Researcher: The target is a glutaredoxin domain-containing protein: MNRIKVYTKDMCQACKMAKRVLTEGGVSFDEVFVDVHNDTETVEMLRLAGFRSFPVVMLDEDFDTAISGFHPPRLKAFIETVKEEA

The starting minibinder is: PNLSTVLIIVITKITLILILTRYVIQKVKEKGLAGTRAGRESIRQARRMGVYIIRRALKELREAQ

Predicted complex (target, then binder):
């Protein structure tokens, strides 16, 4: 399992941009696709966890530092952490 | 918000997350995916997220006291 996990949905430009930043940064990640039309329970759990927009990007399954939405500086911080500890 | 309001919000969140977690698990079983790696991972993720939400809700209550 990769250290970085990205929750994505269909037709999500911010998700594409986040994945591009990670790929260009040279780190691997696991993608967790959420079918927002059929997995409404998962969507509501994400909202209750405080994540209101896709993508949701986690490092080491750490919910406290998870990134909601497209946030290049925080994504780069994750990339640097993974590369320095590799 | 006052203590009574915080308490209601916390109880509602915990109740809702317990219900949602059960629904995720039930859906995996109904689709026949419980024995698959993907199904087990979905259940694990739902449980982990549920624990996190409850922990946060209890922290909010503690801080309101």
């Amino acid at each position: 399992m990769n250290r970085i996990k990205v929750y994505t949905k269909d037709m999500c430009q911010a998700c594409k941009m986040a994945k591009r930043v990670l790929t260009e940064g040279g780190v691997s990640f696991d993608e967790v696709f959420v079918d927002v039309h059929n997995d409404t329970e998962t969507v509501e759990m994400l909202r209750l966890a405080g994540f209101r927009s896709f993508p949701v990007v986690m490092l080491d399954e750490d919910f406290d530092t998870a990134i909601s939405g497209f946030h290049p500086p925080r994504l780069k911080a994750f990339i640097e952490t993974v590369k320095e500890e590799a | 918000p006052n203590l009574s309001t915080v308490l209601i919000i916390v109880i509602t969140k915990i109740t809702l997350i317990l219900i949602l977690t059960r629904y995720v698990i039930q859906k995996v079983k109904e689709k026949g995916l419980a024995g698959t790696r993907a199904g087990r991972e979905s259940i694990r993720q739902a449980r982990r997220m549920g624990v996190y939400i409850i922990r946060r809700a209890l922290k909010e209550l503690r801080e309101a006291q």

Every structure and binding effect discussed here is computed, not measured.

In the starting design, our first template, binder R48 packs against target E61 and F63, forms a salt bridge with E61 and hydrogen-bonds to its backbone. Where does R48A land relative to the template?

Modeller: Far below it in predicted binding, with no reliable pose. Alanine has neither arginine's reach nor its charge, and this template seems to need that link to target E61.

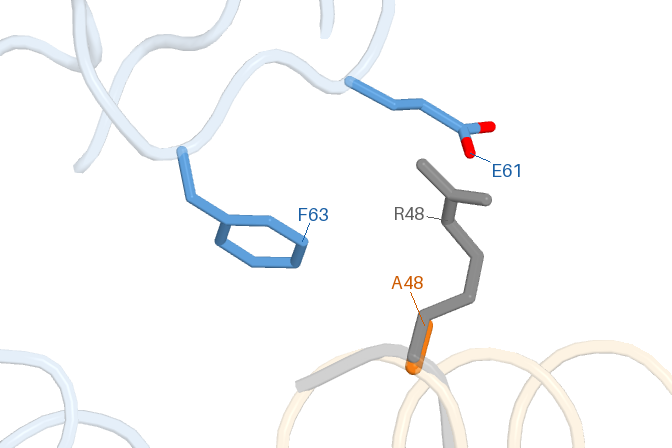
R48A, laid onto the template's pose, beside target E61 and F63, with the old side chain gray, the new one orange and target residues blue. Each close-up shows one of several predicted models, with close polar atoms joined by dashes; the text follows the consensus of the predictions, so the two can differ.

Researcher: How does R48K, at the same position, affect affinity?

Modeller: No discernible effect is predicted, so the template stays. Lysine loses the backbone hydrogen bond and the contact with target F63, but its packing and salt bridge with target E61 apparently suffice.

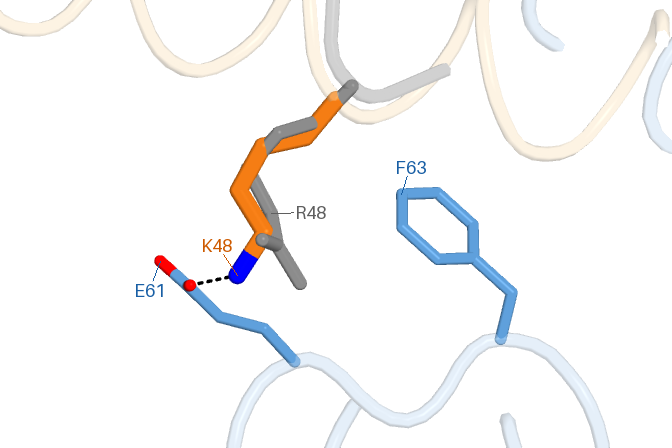
R48K beside target E61 and F63.

Researcher: Binder Y23 rests on target E41, while binder R56 touches target A49 and hydrogen-bonds to its backbone. True or false: Y23R+R56K would favor binding.

Modeller: True, by a large predicted margin, and this becomes the template. Binder R23 still lies against target E41, and binder K56 keeps only the hydrogen bond. A positive charge near the glutamate may help, but neither mutation can be credited alone.

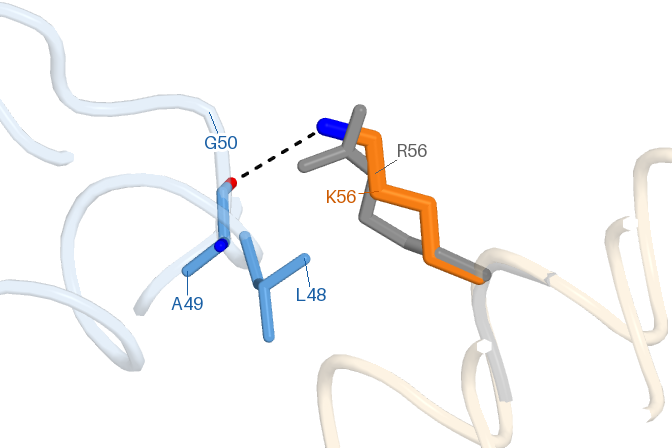
R56K beside target L48, A49 and G50.

Researcher: Binder K27, in the first helix, packs and forms a salt bridge with target E41, and hydrogen-bonds to the backbone of target N38. Is binding stronger or weaker with K27T?

Modeller: Much weaker, as modelled, so K27 stays. Threonine makes no lasting contact, and binder I17 loses its packing against target L48. A short, neutral side chain probably cannot replace lysine's charge pairing.

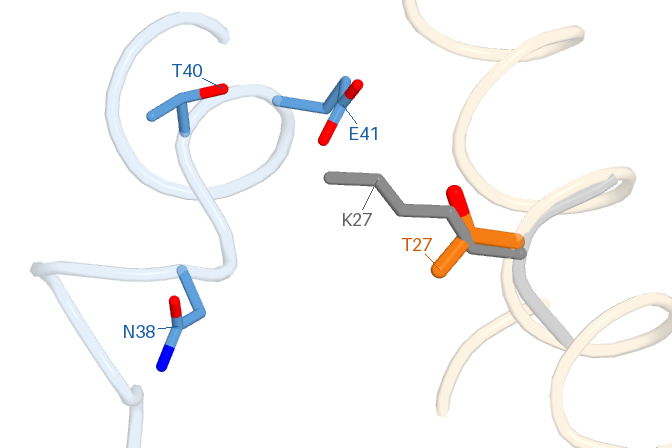
K27T with target N38, T40 and E41.

Researcher: Binder Q45, in the second helix, hydrogen-bonds to target Y7. Would Q45R be preferred over the template?

Modeller: Yes, it is predicted to bind better and is carried forward. Arginine lies against the target's strand residues Y7 and V32. Target K5 loses its salt bridge with binder E41, but also the nearby like charge of binder R44. Added packing or reduced repulsion could explain the gain.

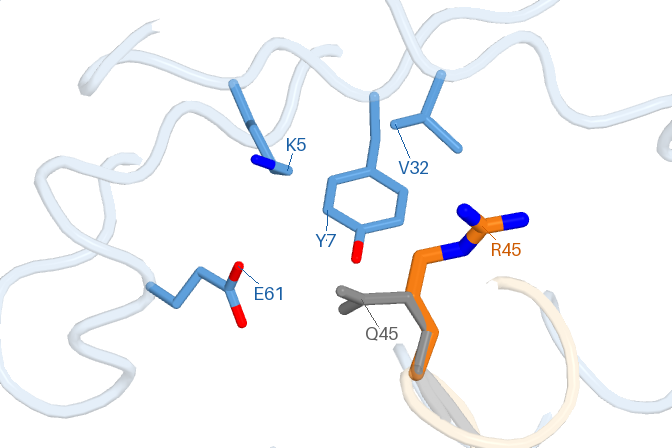
Q45R among target K5, Y7, V32 and E61.

Researcher: Binder R55, further along that helix, has no stable contact with the target. Where does R55K land?

Modeller: On par with the template in predicted binding, so it is not kept. Lysine makes no stable contact either, and the charge is unchanged.

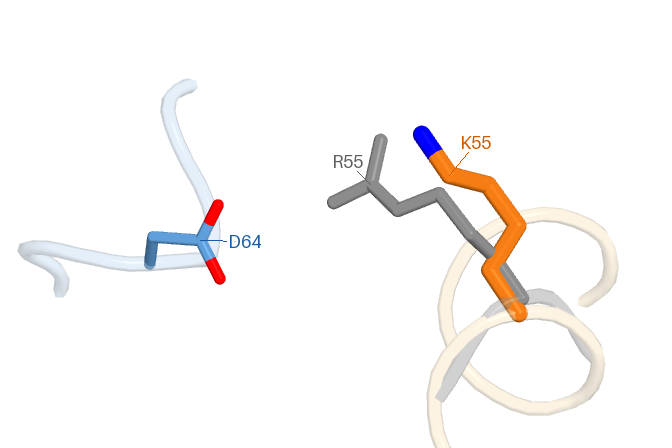
R55K with target D64.

Researcher: Binder R48 still engages target E61 and F63. What does R48I do to affinity?

Modeller: Predicted affinity falls sharply, and arginine stays. The variant has no dependable pose. Isoleucine is branched and uncharged, so it presumably cannot supply the pairing with target E61 that this template relies on.

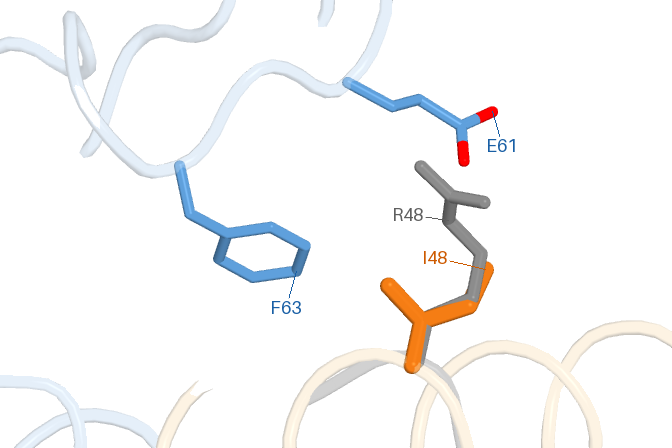
R48I, laid onto the template's pose, beside target E61 and F63.

Researcher: True or false: with binder R45 now in place, R48K would favor binding.

Modeller: False; binding is expected to be about the same, and the template is unchanged. Lysine again keeps just the packing and salt bridge with target E61, suggesting that charge matters more here than arginine's particular shape.

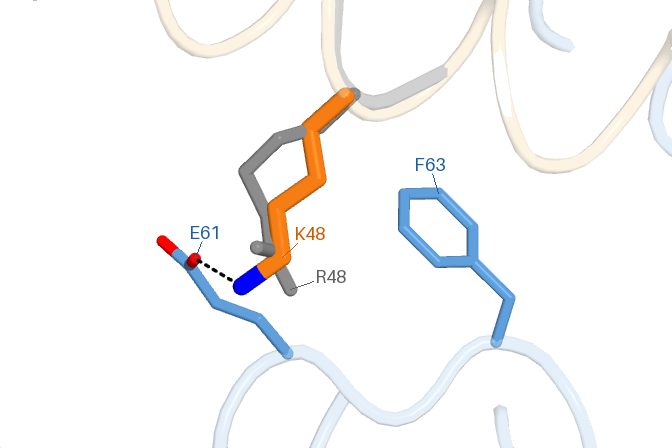
R48K next to target E61 and F63.

Researcher: Binder K13, in the first helix, only grazes target L48. Is binding stronger or weaker with K13I+R48K, which also replaces the arginine facing target E61 and F63?

Modeller: Far weaker in the prediction, so both are set aside. No trustworthy pose emerges. Since R48K alone is neutral, suspicion falls on K13I or the combination, though binder K13's faint contact does not explain the loss.

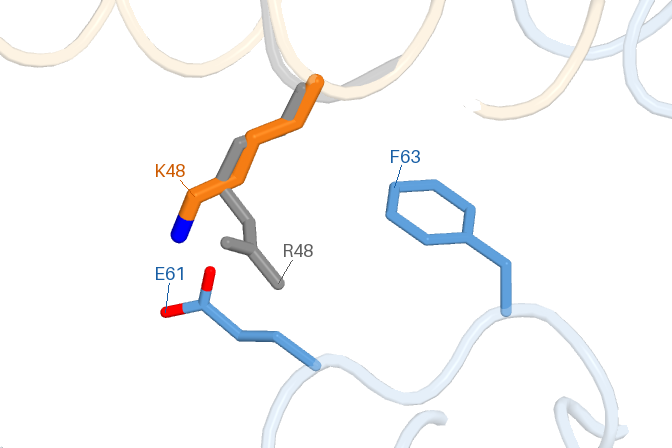
R48K in the double variant, laid onto the template's pose, with target E61 and F63.

Researcher: Binder S42, in the second helix, has no consistent partner on the target. Would S42K be preferred?

Modeller: Yes, modelled binding improves, and it joins the template. Lysine forms a salt bridge with target D39, and binder M49 gains contact with target A49. Binder K27 loses its hydrogen bond to target N38, while binder R45 and A46 stop packing against target Y7 and M45, respectively. Reaching the acidic loop residue seems to outweigh those losses.

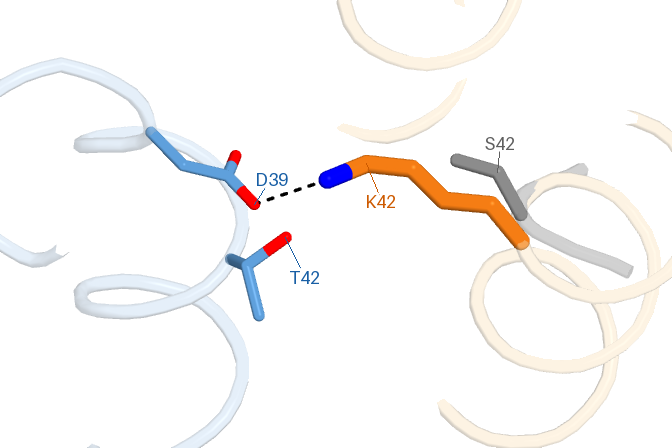
S42K beside target D39 and T42.

Researcher: Binder M49 sits against target M45, L46, A49 and F63, while binder R48 holds target E61 and F63. Where does R48F+M49F land?

Modeller: Far below the template in predicted binding, so neither is kept. Binder F48 touches the same partners without the salt bridge or hydrogen bond, and binder F49 meets target Y7, M45, L46 and F63. Binder R45 shifts from target V32 to Y7, and binder A46 regains target M45. Lost charge, bulky rings or both could be responsible.

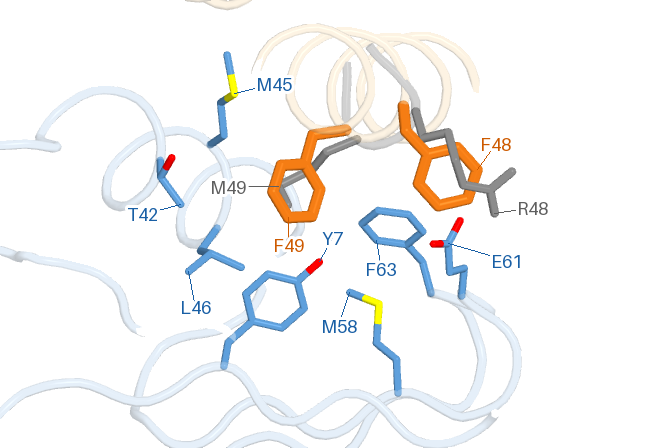
R48F+M49F with target residues including Y7, M45, L46, E61 and F63.

Researcher: Binder R37 just brushes target M1. How does affinity respond to R37E+R48K, which also changes the partner of target E61?

Modeller: Computed affinity is essentially unchanged, and the template stays. Binder E37 has no persistent contact, binder K48 keeps the salt bridge and packs against target E61 and F63, and binder A46 gains target M45. The charge reversal is probably tolerated because it lies at the interface's edge.

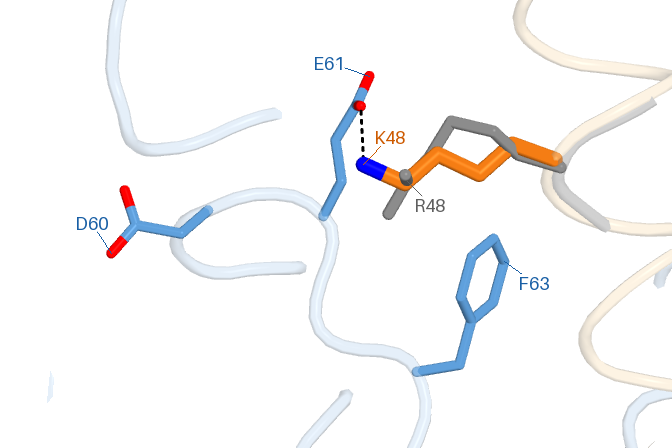
R48K with target D60, E61 and F63.

Researcher: Binder V24 leans on target E41. True or false: V24T would favor binding.

Modeller: False; predicted binding is unaffected, so valine stays. The similarly sized threonine only skims target E41. Binder K42 gains a hydrogen bond to target T42 while binder L16 loses its packing against target L48, and these changes may cancel.

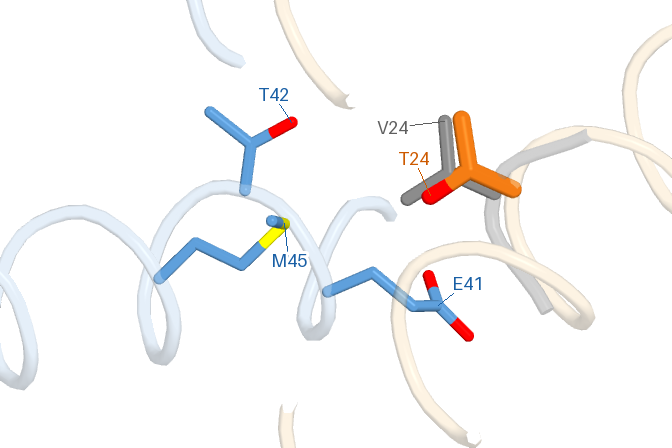
V24T beside target E41, T42 and M45.

Researcher: The binder's own E41 lightly touches target M1, and binder K42 pairs with target D39. Stronger or weaker with E41Y+K42R?

Modeller: Much weaker by prediction, and the pair is dropped. The binder adopts a different pose, in which its Y41 has no settled contact and its R42 hydrogen-bonds to the backbone of target L48. Losing the bridge to target D39 may contribute, but the shift cannot be assigned to either mutation.

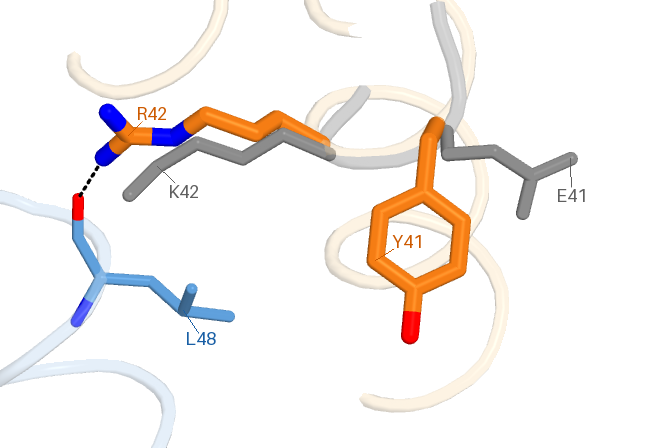
E41Y+K42R with target L48, the old binder laid onto the new pose.

Researcher: Binder L3, at the start of the first helix, makes no regular contact with the target. Would L3P be preferred?

Modeller: No; neither is predicted to bind better, so leucine remains. Proline also stays off the target. It often disrupts helices, but is probably tolerated this close to the N-terminus.

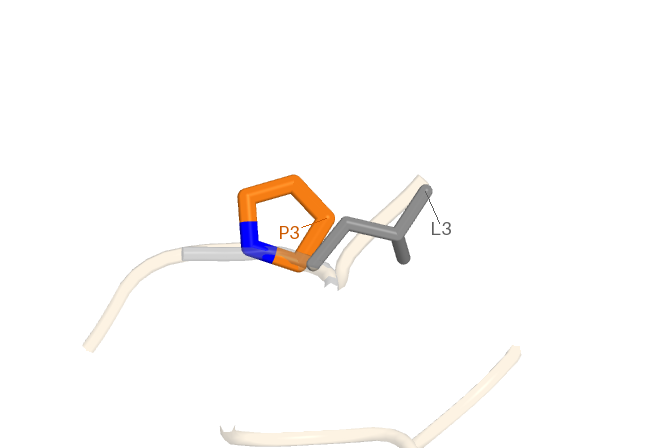
L3P, with no target residue near enough to draw.

Researcher: Binder I17, in the first helix, packs against target M45. Where does I17A land?

Modeller: Above the template in predicted binding, and it is carried forward. Alanine hardly reaches target M45. Binder M49 trades target A49 for Y7, and binder K56 loses its hydrogen bond to target A49. A smaller side chain may let the helices settle more comfortably, though the contacts do not clearly explain the gain.

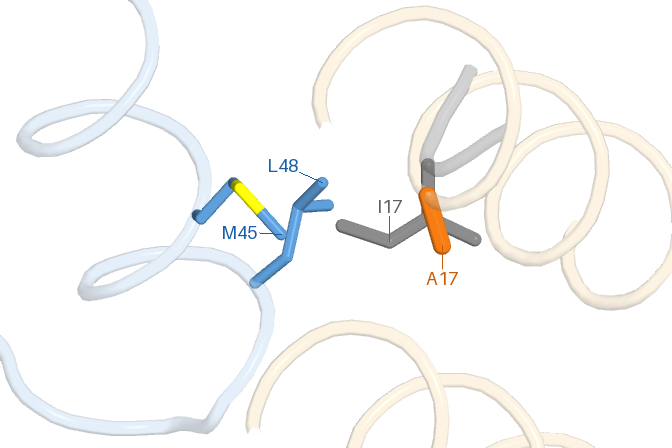
I17A beside target M45 and L48.

Researcher: In this template, binder R48 retains its salt bridge and backbone hydrogen bond with target E61, and rests on target F63. What is the effect of R48A on affinity here?

Modeller: None is discernible in the prediction, and arginine stays. Alanine keeps only the contact with target F63. The same mutation is very costly in the starting design, so the intervening changes may hold the pose well enough to make this salt bridge dispensable.

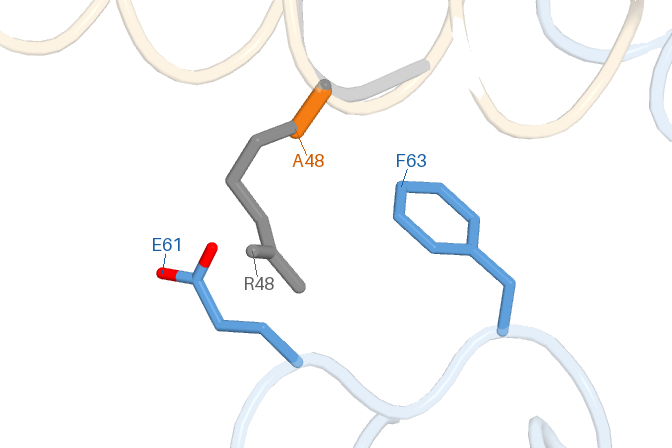
R48A next to target E61 and F63.

Researcher: Binder M49 now nestles against target Y7, M45, L46 and F63. True or false: M49K would favor binding.

Modeller: False; modelled binding is about equal, so methionine remains. Lysine loses target Y7 but keeps the other partners, probably because its long hydrocarbon stem can stand in for methionine.

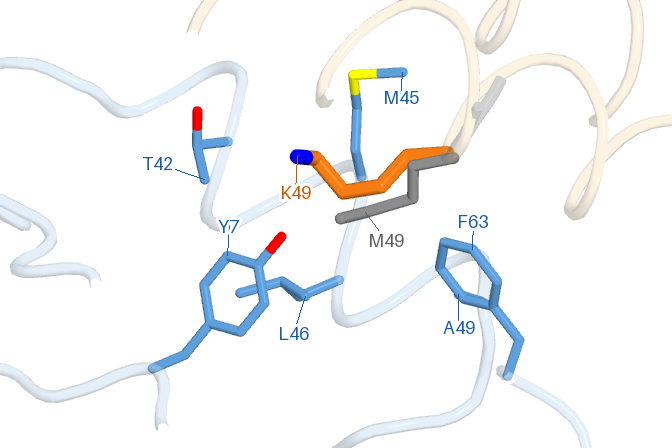
M49K with target residues including Y7, M45, L46 and F63.

Researcher: Which design is best overall?

Modeller: The one carrying I17A+Y23R+S42K+Q45R+R56K, which has a confidently modelled interface and is predicted to bind far better than the start: PNLSTVLIIVITKITLALILTRRVIQKVKEKGLAGTRAGREKIRRARRMGVYIIRKALKELREAQ

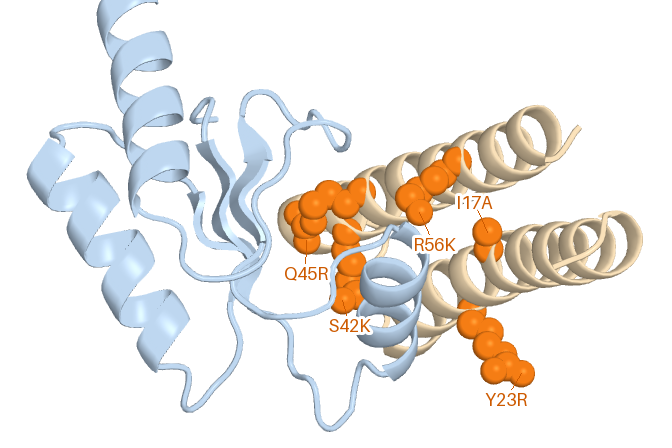
The final complex, with the target pale blue, the binder pale orange and side chains that differ from the start as orange spheres.

Researcher: What does this target want from a binder?

Modeller: The predictions favor a hydrophobic center bordered by long, positive side chains. Binder L16, L20, M49, Y52 and I53 cover target M45, L46, L48, A49 and F63. Of those binder positions, only 49 is varied, and flexible methionine or lysine suits it. Nearby, binder position 17 does better with alanine than isoleucine.

Around that center, they favor binder K27 facing target E41, binder K42 facing target D39 and binder R45 against target V32, with binder R23 and K56 supported only as a pair. Arginine or lysine at binder position 48 matches target E61, although the final design tolerates alanine there.

The predictions argue against a short, neutral residue at binder position 27, and against removing the charge at 48 in a weaker template. They also disfavor K13I+R48K, R48F+M49F and E41Y+K42R as combinations.